The binder covers a mostly helical surface on a bacterial NifU N-terminal domain-containing protein, part of the NIF system for iron-sulfur cluster assembly. The binding outcomes below are predictions, drawn from complexes that are themselves modeled rather than measured.

Target sequence: MYQQLIIDHNQNPRNFHEITDASHHADGQNPLCGDELSVFINEKDGVIIDIAFMGTGCAISKASASIMTSTLKGMTVDEAKTLFEKFHILATTGESAEDLGKLAVLGGVHKYPSRVKCATLAWHTFQGAMNNSQGIIKTE

Starting 92-residue minibinder: DEELVEEILEAIDKILKAGGNPEENYRRFFDYISILFIFDSEDKELAEKVLNPEDNFKKFLKDEKFKEILKKIIKKNPETFKFILELLEKEQ

This is the structural model for those sequences.
Amino acid sequence: MYQQLIIDHNQNPRNFHEITDASHHADGQNPLCGDELSVFINEKDGVIIDIAFMGTGCAISKASASIMTSTLKGMTVDEAKTLFEKFHILATTGESAEDLGKLAVLGGVHKYPSRVKCATLAWHTFQGAMNNSQGIIKTE
Amino acid sequence: DEELVEEILEAIDKILKAGGNPEENYRRFFDYISILFIFDSEDKELAEKVLNPEDNFKKFLKDEKFKEILKKIIKKNPETFKFILELLEKEQ
Repeated sequence: MYQQLIIDHNQNPRNFHEITDASHHADGQNPLCGDELSVFINEKDGVIIDIAFMGTGCAISKASASIMTSTLKGMTVDEAKTLFEKFHILATTGESAEDLGKLAVLGGVHKYPSRVKCATLAWHTFQGAMNNSQGIIKTE
Repeated sequence: DEELVEEILEAIDKILKAGGNPEENYRRFFDYISILFIFDSEDKELAEKVLNPEDNFKKFLKDEKFKEILKKIIKKNPETFKFILELLEKEQ
């Protein structure tokens, strides 16, 4: 069940496109795996009106980005930051939270440190975009 | 049935080699299979190697330990494995 959701988001990624004139944008890389992605955000008054991504990488990174963009669309930026904190705990420790929804399917990565970087790349790139960071966002 | 699973693995290997770009077909197969290993493998060391195959895909298909664990994972996840096969066939 969890595996099919991850495979589906990898093969049929949601929000897989650029946003022209996005209010925020960042590029991220995972140098160990060669994962590369870009996150595009239209934000107004603290609300994520639209969010999308493009990129190449492993099945985990692409599925994570697809689930992230589907989850964050319509949220406030503050809600998204809180959710990222909970997701990071899930990805690094396996400890889940009730409001993770479909993100909870990625919990198995905590057993494999290299895949934690794959699962979190999209989220770090999102954070970089919202902070107007310069340069390429890299996971540790 | 273990003998049937091994026959299926041989058929999969032939399908992966017959496609337009066999190297890419192996990478896609292992990328999808790695998801099953993350959630269901009993052997963490082998799962790490499957997750990071260093382009040694053909050697994995002949490795007896890999085959044994893959058979268990396929038996536990028959619908997911069927889904993976359908995706690979569509991409050819």

The target's first helix presents Gln3, Ile6, Ile7 and Gln11, mainly to binder helices 2 and 6. Helix 2 also reaches target Ala59 and Gly108, while helix 3 lies against target Tyr112 and Arg115. Each round edits the best design so far, and swaps carry forward only when they improve on it.

## Round 1: I38Y, F39V

Built from the starting design, this variant is predicted to be the weaker binder. Binder Ile38 originally rests against target Ile60, Gly108 and Tyr112, and Phe39 against target Gln3, Ile6, Val105 and Gly108. The variant cannot be placed reliably; enlarging one side chain while shrinking its neighbor may spoil that fit.

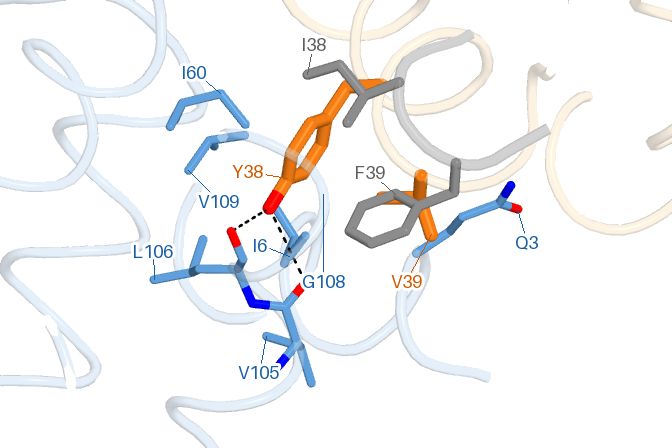
I38Y and F39V near target Gln3, Ile6, Ile60 and Gly108, with old side chains gray, new ones orange and target residues blue. In every panel, a dashed line is a polar contact in that particular model; the description keeps to bonds found in a majority of the models.

## Round 2: F39L, N77T

Our model suggests that F39L with N77T hinders recognition of the target. The swaps remove the aromatic ring and the amide that hydrogen-bonds to target Gln3. Either loss could matter, and no dependable complex emerges.

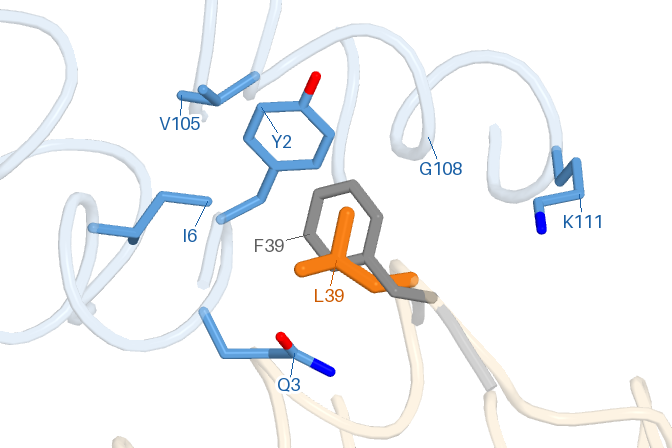
F39L beside target Gln3, Ile6, Val105 and Gly108.

## Round 3: D31N, L51Q

For this variant, predicted affinity falls. Binder Asp31 hydrogen-bonds to the backbone of target Ala59, and binder Leu51 leans on target Tyr112 and Arg115. The new placement is uncertain, but neutralizing the carboxylate or making the leucine site polar could weaken these anchors.

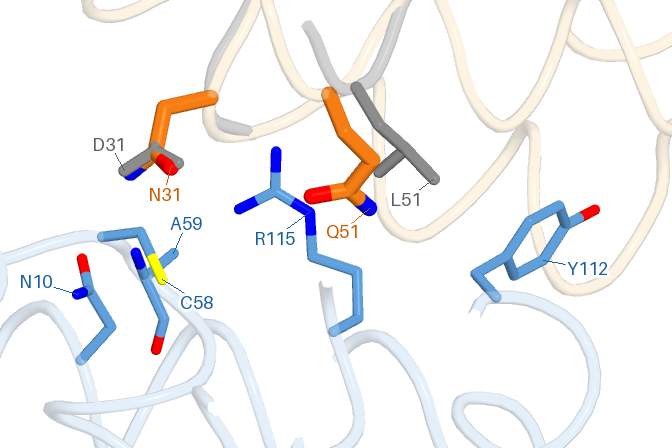
L51Q and D31N, overlaid on the earlier pose, with target Ala59, Tyr112 and Arg115.

## Round 4: D31H, N52R

With D31H and N52R applied, binding is expected to be reduced. Binder Asn52 hydrogen-bonds to target Arg115, which an arginine might repel, and the Asp31 carboxylate is gone again. Without a trustworthy pose, both explanations remain guesses.

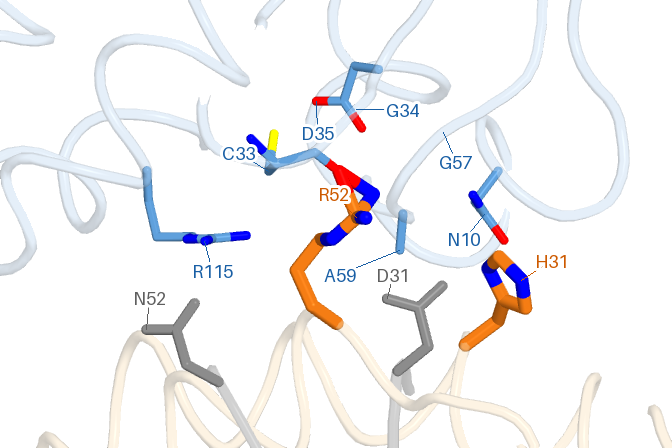
D31H and N52R near target Asp35, Ala59 and Arg115.

## Round 5: D31Y, L87N

This variant is modeled as the weaker binder. A bulky ring replaces the aspartate beside target Ala59, and a polar amide replaces the leucine touching target Gln11. Crowding is plausible, though the variant's position is unresolved.

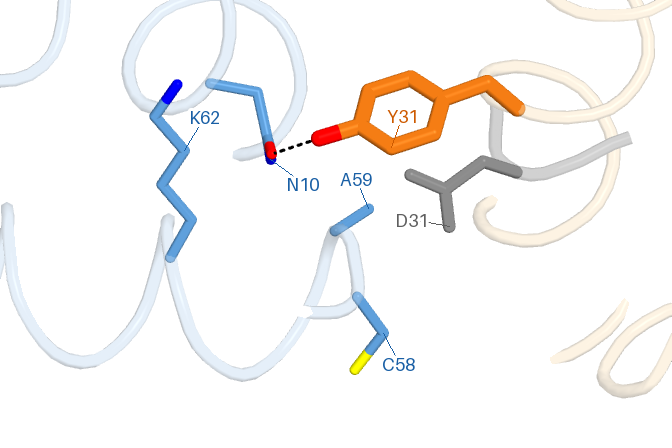
D31Y near target Asn10, Cys58 and Ala59.

## Round 6: E79F, L87I

Our model suggests that E79F with L87I hardly affects recognition. Binder Ile87 meets target Gln11 as leucine does, and Phe79 gives up only glutamate's glancing touch on target Gln4. Although binder Tyr32 gains a hydrogen bond to target Asn10, the starting design stays.

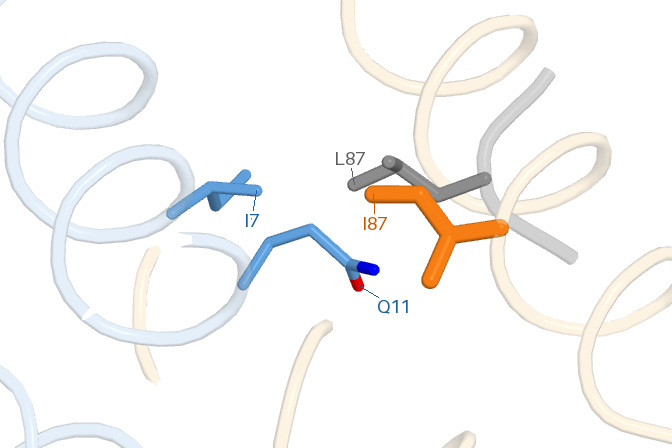
L87I beside target Ile7 and Gln11.

## Round 7: K71R, T80L

Predicted affinity rises for this variant, and both swaps are kept. Binder Thr80's hydrogen bond to target Gln4 disappears, and neither new residue makes a lasting contact. The binder shifts: its Arg28 and Asp31 gain hydrogen bonds to target Gln11 and Asn10, respectively, while its Ile35 and Ile38 lose some contacts. The swapped residues' own contacts do not explain the gain.

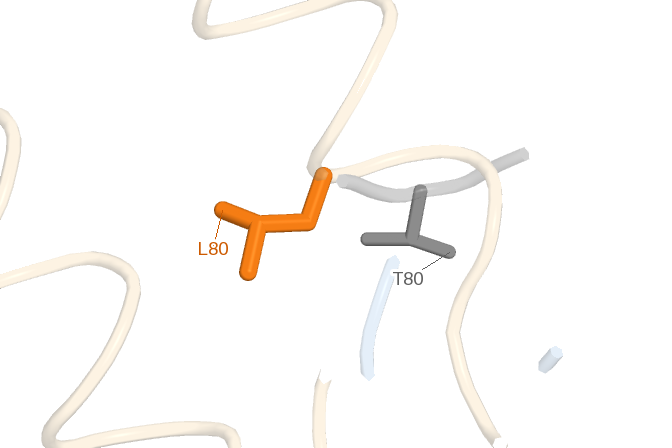
T80L, with the old binder overlaid on the new pose and no target residue near enough to draw.

## Round 8: L36V, A47T

With L36V and A47T applied, modeled binding is roughly maintained, so neither is kept. Binder Thr47 reaches target Tyr112, which alanine does not, but Val36 loses leucine's contact with target Ile7 and only grazes Gln3. Gain and loss may cancel.

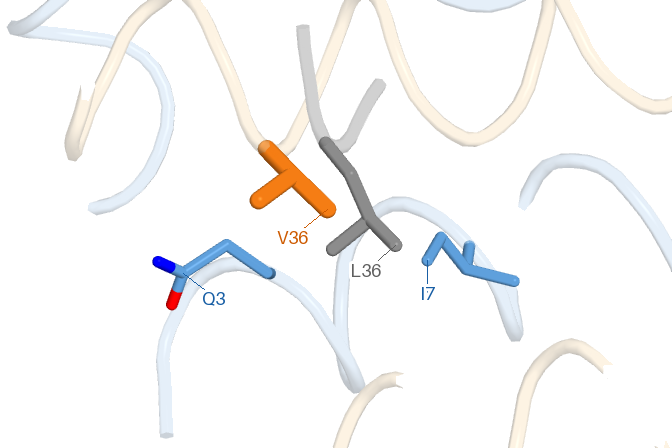
L36V near target Gln3 and Ile7.

## Round 9: A47T, L87I

This variant is predicted to be the stronger binder and becomes the best design so far. Two disengaged binder positions make contact: Thr47 with target Tyr112, and Ile87 with target Gln11. The pose moves, trading the hydrogen bonds gained in round 7 for more packing by binder Ile35, Ile38 and Phe39. Each swap has appeared in a neutral pair, so context seems to matter.

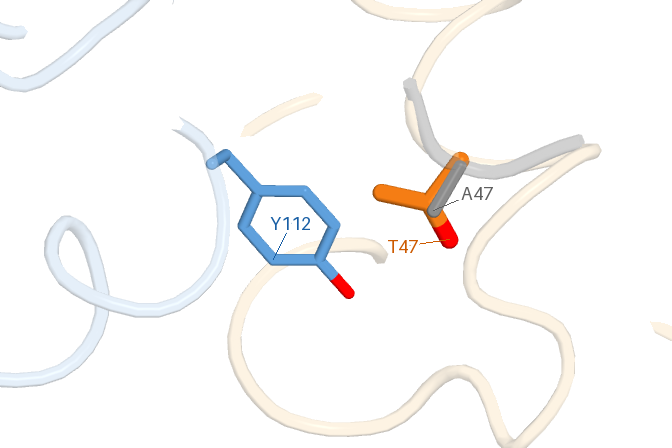
A47T beside target Tyr112, with the old binder overlaid on the new pose.

## Round 10: D31L, L36T, L51W

Our model suggests that these swaps greatly hinder recognition. Leucine cannot reproduce aspartate's hydrogen bond to target Ala59, threonine offers target Gln3 less nonpolar surface, and tryptophan may crowd target Tyr112 and Arg115. No reliable arrangement is found, and the causes cannot be separated.

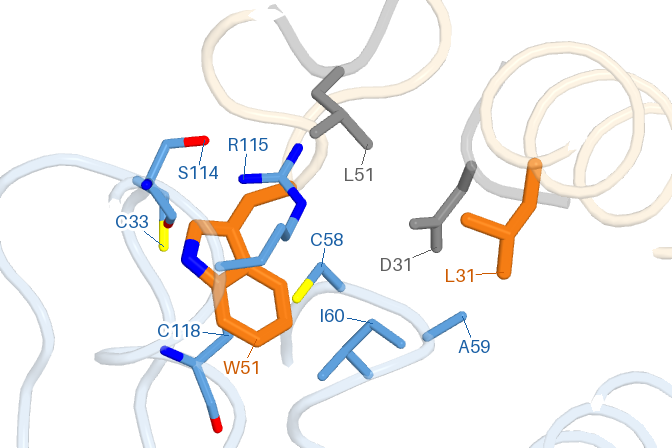
L51W and D31L, overlaid on the earlier pose, with target Cys58, Ala59 and Arg115.

## Round 11: D31G, F83A

For this variant, computed affinity falls. Binder Gly31 only brushes target Ala59, losing aspartate's hydrogen bond and its contact with target Cys58. Binder Ala83 falls short of target Ile7, which phenylalanine covers. Both truncations probably remove useful contact.

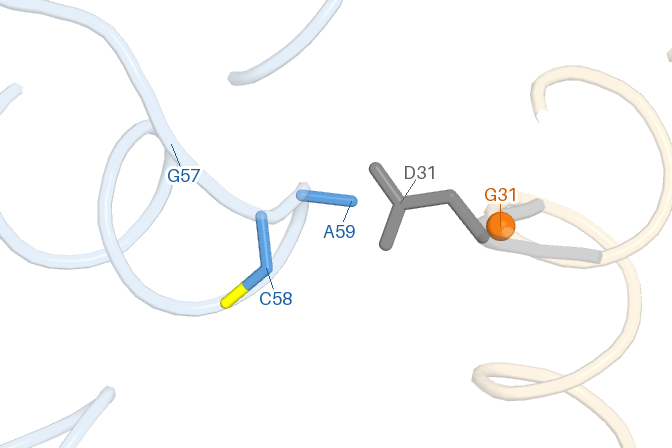
D31G near target Gly57, Cys58 and Ala59.

## Round 12: D31P, E48R

With D31P and E48R applied, binding is expected to be reduced. Binder Arg48 lies against target Tyr112 as glutamate does. Proline is the likelier cause, since it forfeits the hydrogen bond to target Ala59 and may distort helix 2.

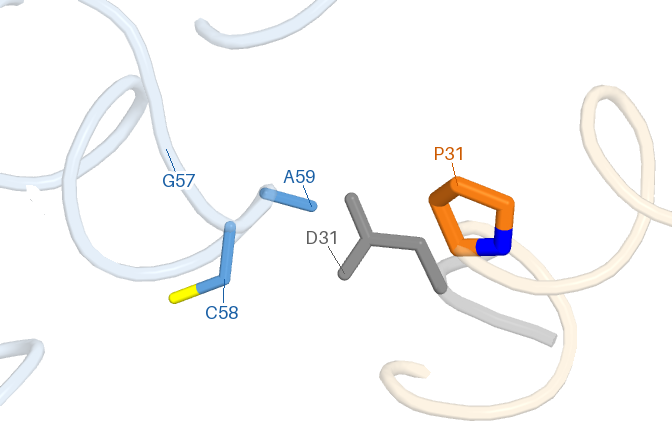
D31P near target Gly57, Cys58 and Ala59.

## Round 13: F39L, K44E

This variant is modeled as the weaker binder. Binder Leu39 retains target Tyr2 and Gln3 but, unlike phenylalanine, misses Ile6 and Gly108. Binder Glu44 loses lysine's hydrogen bond to the target Lys111 backbone and scarcely meets Tyr112. Either change could be responsible.

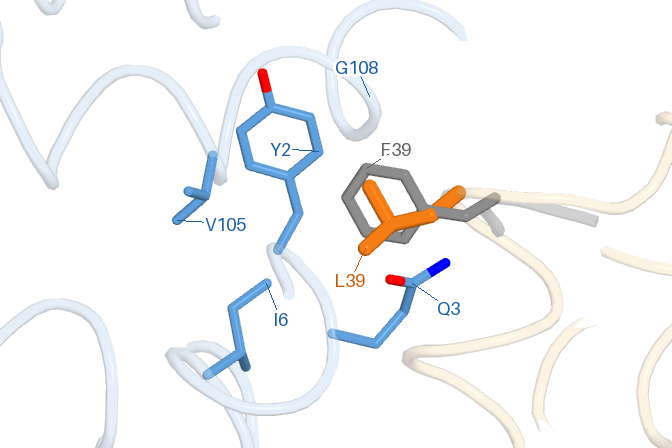
F39L among target Tyr2, Gln3, Ile6 and Gly108.

## Round 14: A11K, I35V

Our model suggests that A11K with I35V enhances recognition, and both carry forward. Binder Val35 keeps target Gln3 and Ile6 while shedding isoleucine's contacts with Ile7 and Ala59. Binder position 11 has no stable target contact before or after. These contacts leave the improvement unexplained.

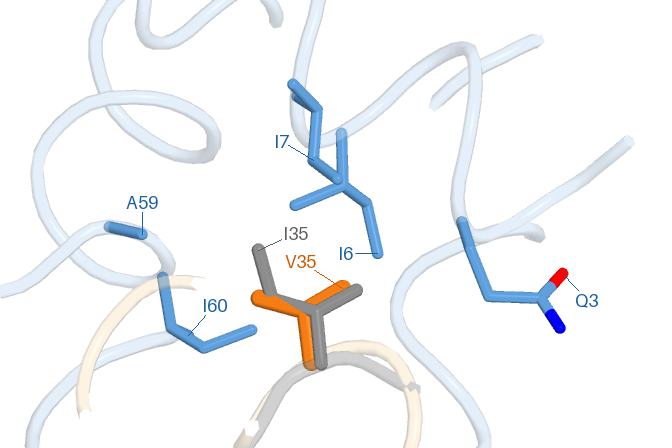
I35V among target Gln3, Ile6, Ile7 and Ala59.

## Round 15: I15V, F39Y, E68K

For this variant, predicted affinity rises, and all three swaps are kept. Binder Tyr39 preserves phenylalanine's packing and adds hydrogen bonds to the backbone of target Val105 and Gly108. The added hydroxyl is a plausible reason, though not an isolated one: binder Val15 and Lys68, both off the interface, could act indirectly.

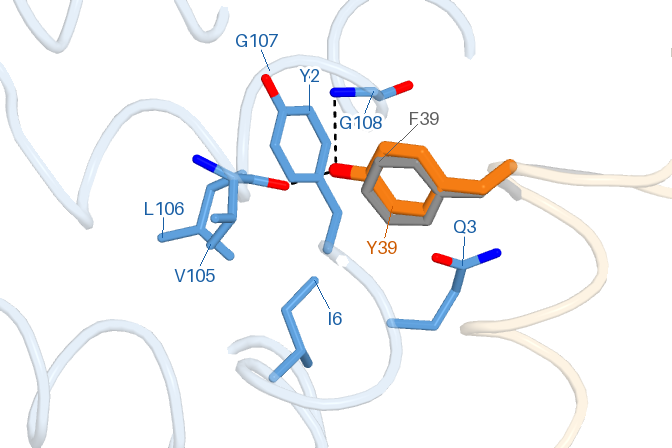
F39Y among target Tyr2, Ile6, Val105 and Gly108.

## Round 16: Y32M, F60I

With Y32M and F60I applied, modeled binding is enhanced, giving a new best design so far. Binder position 32 trades tyrosine's hydrogen bond to target Asn10 for methionine's contact with target Ile7. A flexible nonpolar chain may suit that hydrophobic spot, although the binder's Ile60 could contribute without touching the target.

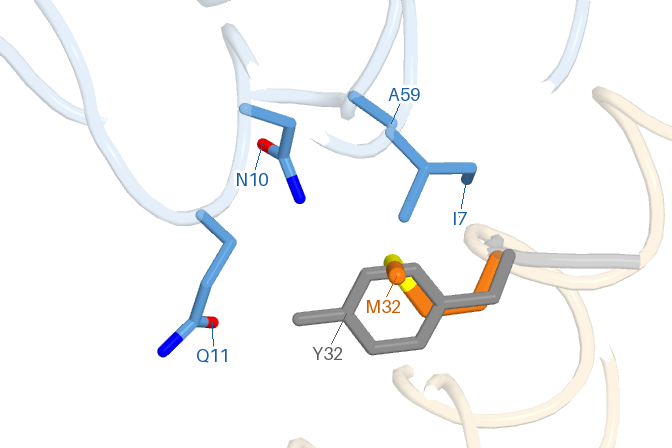
Y32M near target Ile7, Asn10 and Gln11.

## Round 17: T47F, L80V

This variant is predicted to be by far the weaker binder. Binder Phe47 reaches target Arg115 as well as Tyr112, but seems to displace its neighbors: binder Glu48 and Leu51 leave Tyr112, and Leu51 loses its backbone hydrogen bond to Arg115. Binder Leu80 by now spans target Gln3, Gln4 and Ile7, whereas the shorter valine keeps only Gln4.

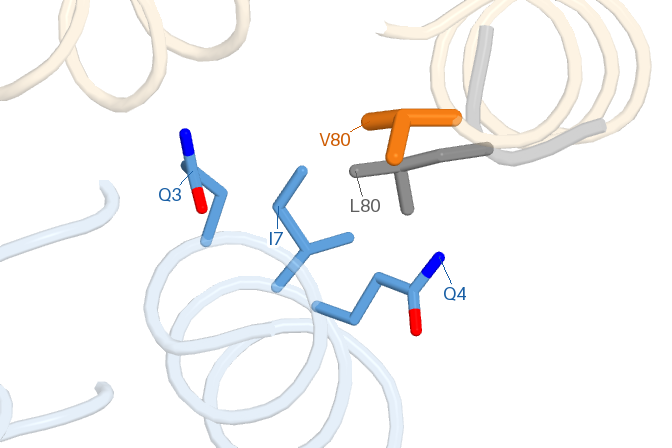
L80V beside target Gln3, Gln4 and Ile7.

## Round 18: Y39M, L80R

Our model suggests that Y39M with L80R severely hinders recognition. Binder Met39 loses target Ile6 and tyrosine's hydrogen bonds to the target backbone. Binder Arg80 hydrogen-bonds to target Gln4 but leaves Gln3 and brings a charged side chain against Ile7, apparently a poor exchange.

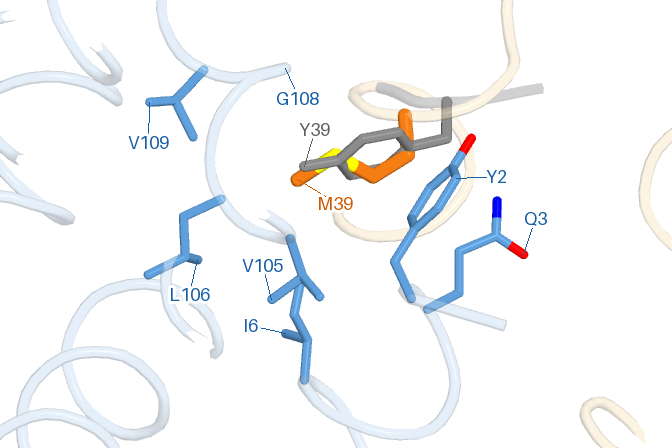
Y39M among target Tyr2, Ile6, Val105 and Gly108.

## What this target wants

The overall best is the round 16 design, predicted to bind far better than the start, with a confidently modeled interface.

Final sequence: DEELVEEILEKIDKVLKAGGNPEENYRRFFDMISVLFIYDSEDKELTEKVLNPEDNFKKILKDEKFKKILRKIIKKNPELFKFILEILEKEQ

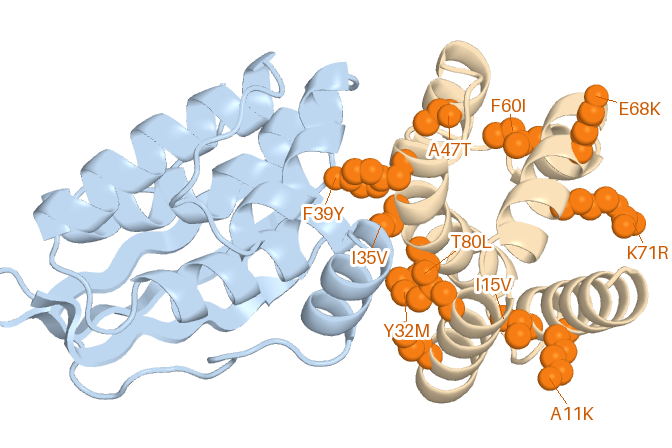
The final complex, with the target pale blue, the binder pale orange and side chains that differ from the start as orange spheres.

On binder helix 2, the predictions favor aspartate at 31, hydrogen-bonded to the target Ala59 backbone, and tyrosine at 39, bridging the target's first helix and the backbone of Val105 and Gly108. Between them, they favor nonpolar side chains: Met32, Val35, Leu36 and Ile38.

Around target Tyr112 and Arg115, the favored arrangement is a compact binder Thr47 alongside Lys44, Glu48 and Leu51. Along the target's first helix, it is a hydrophobic row of binder Leu80, Phe83, Ile84 and Ile87.

The predictions disfavor variants that replace binder Asp31, remove the ring at 39, put large aromatics at 47 or 51, or shorten or charge Leu80. Because swaps always come in groups, each of these preferences remains an inference.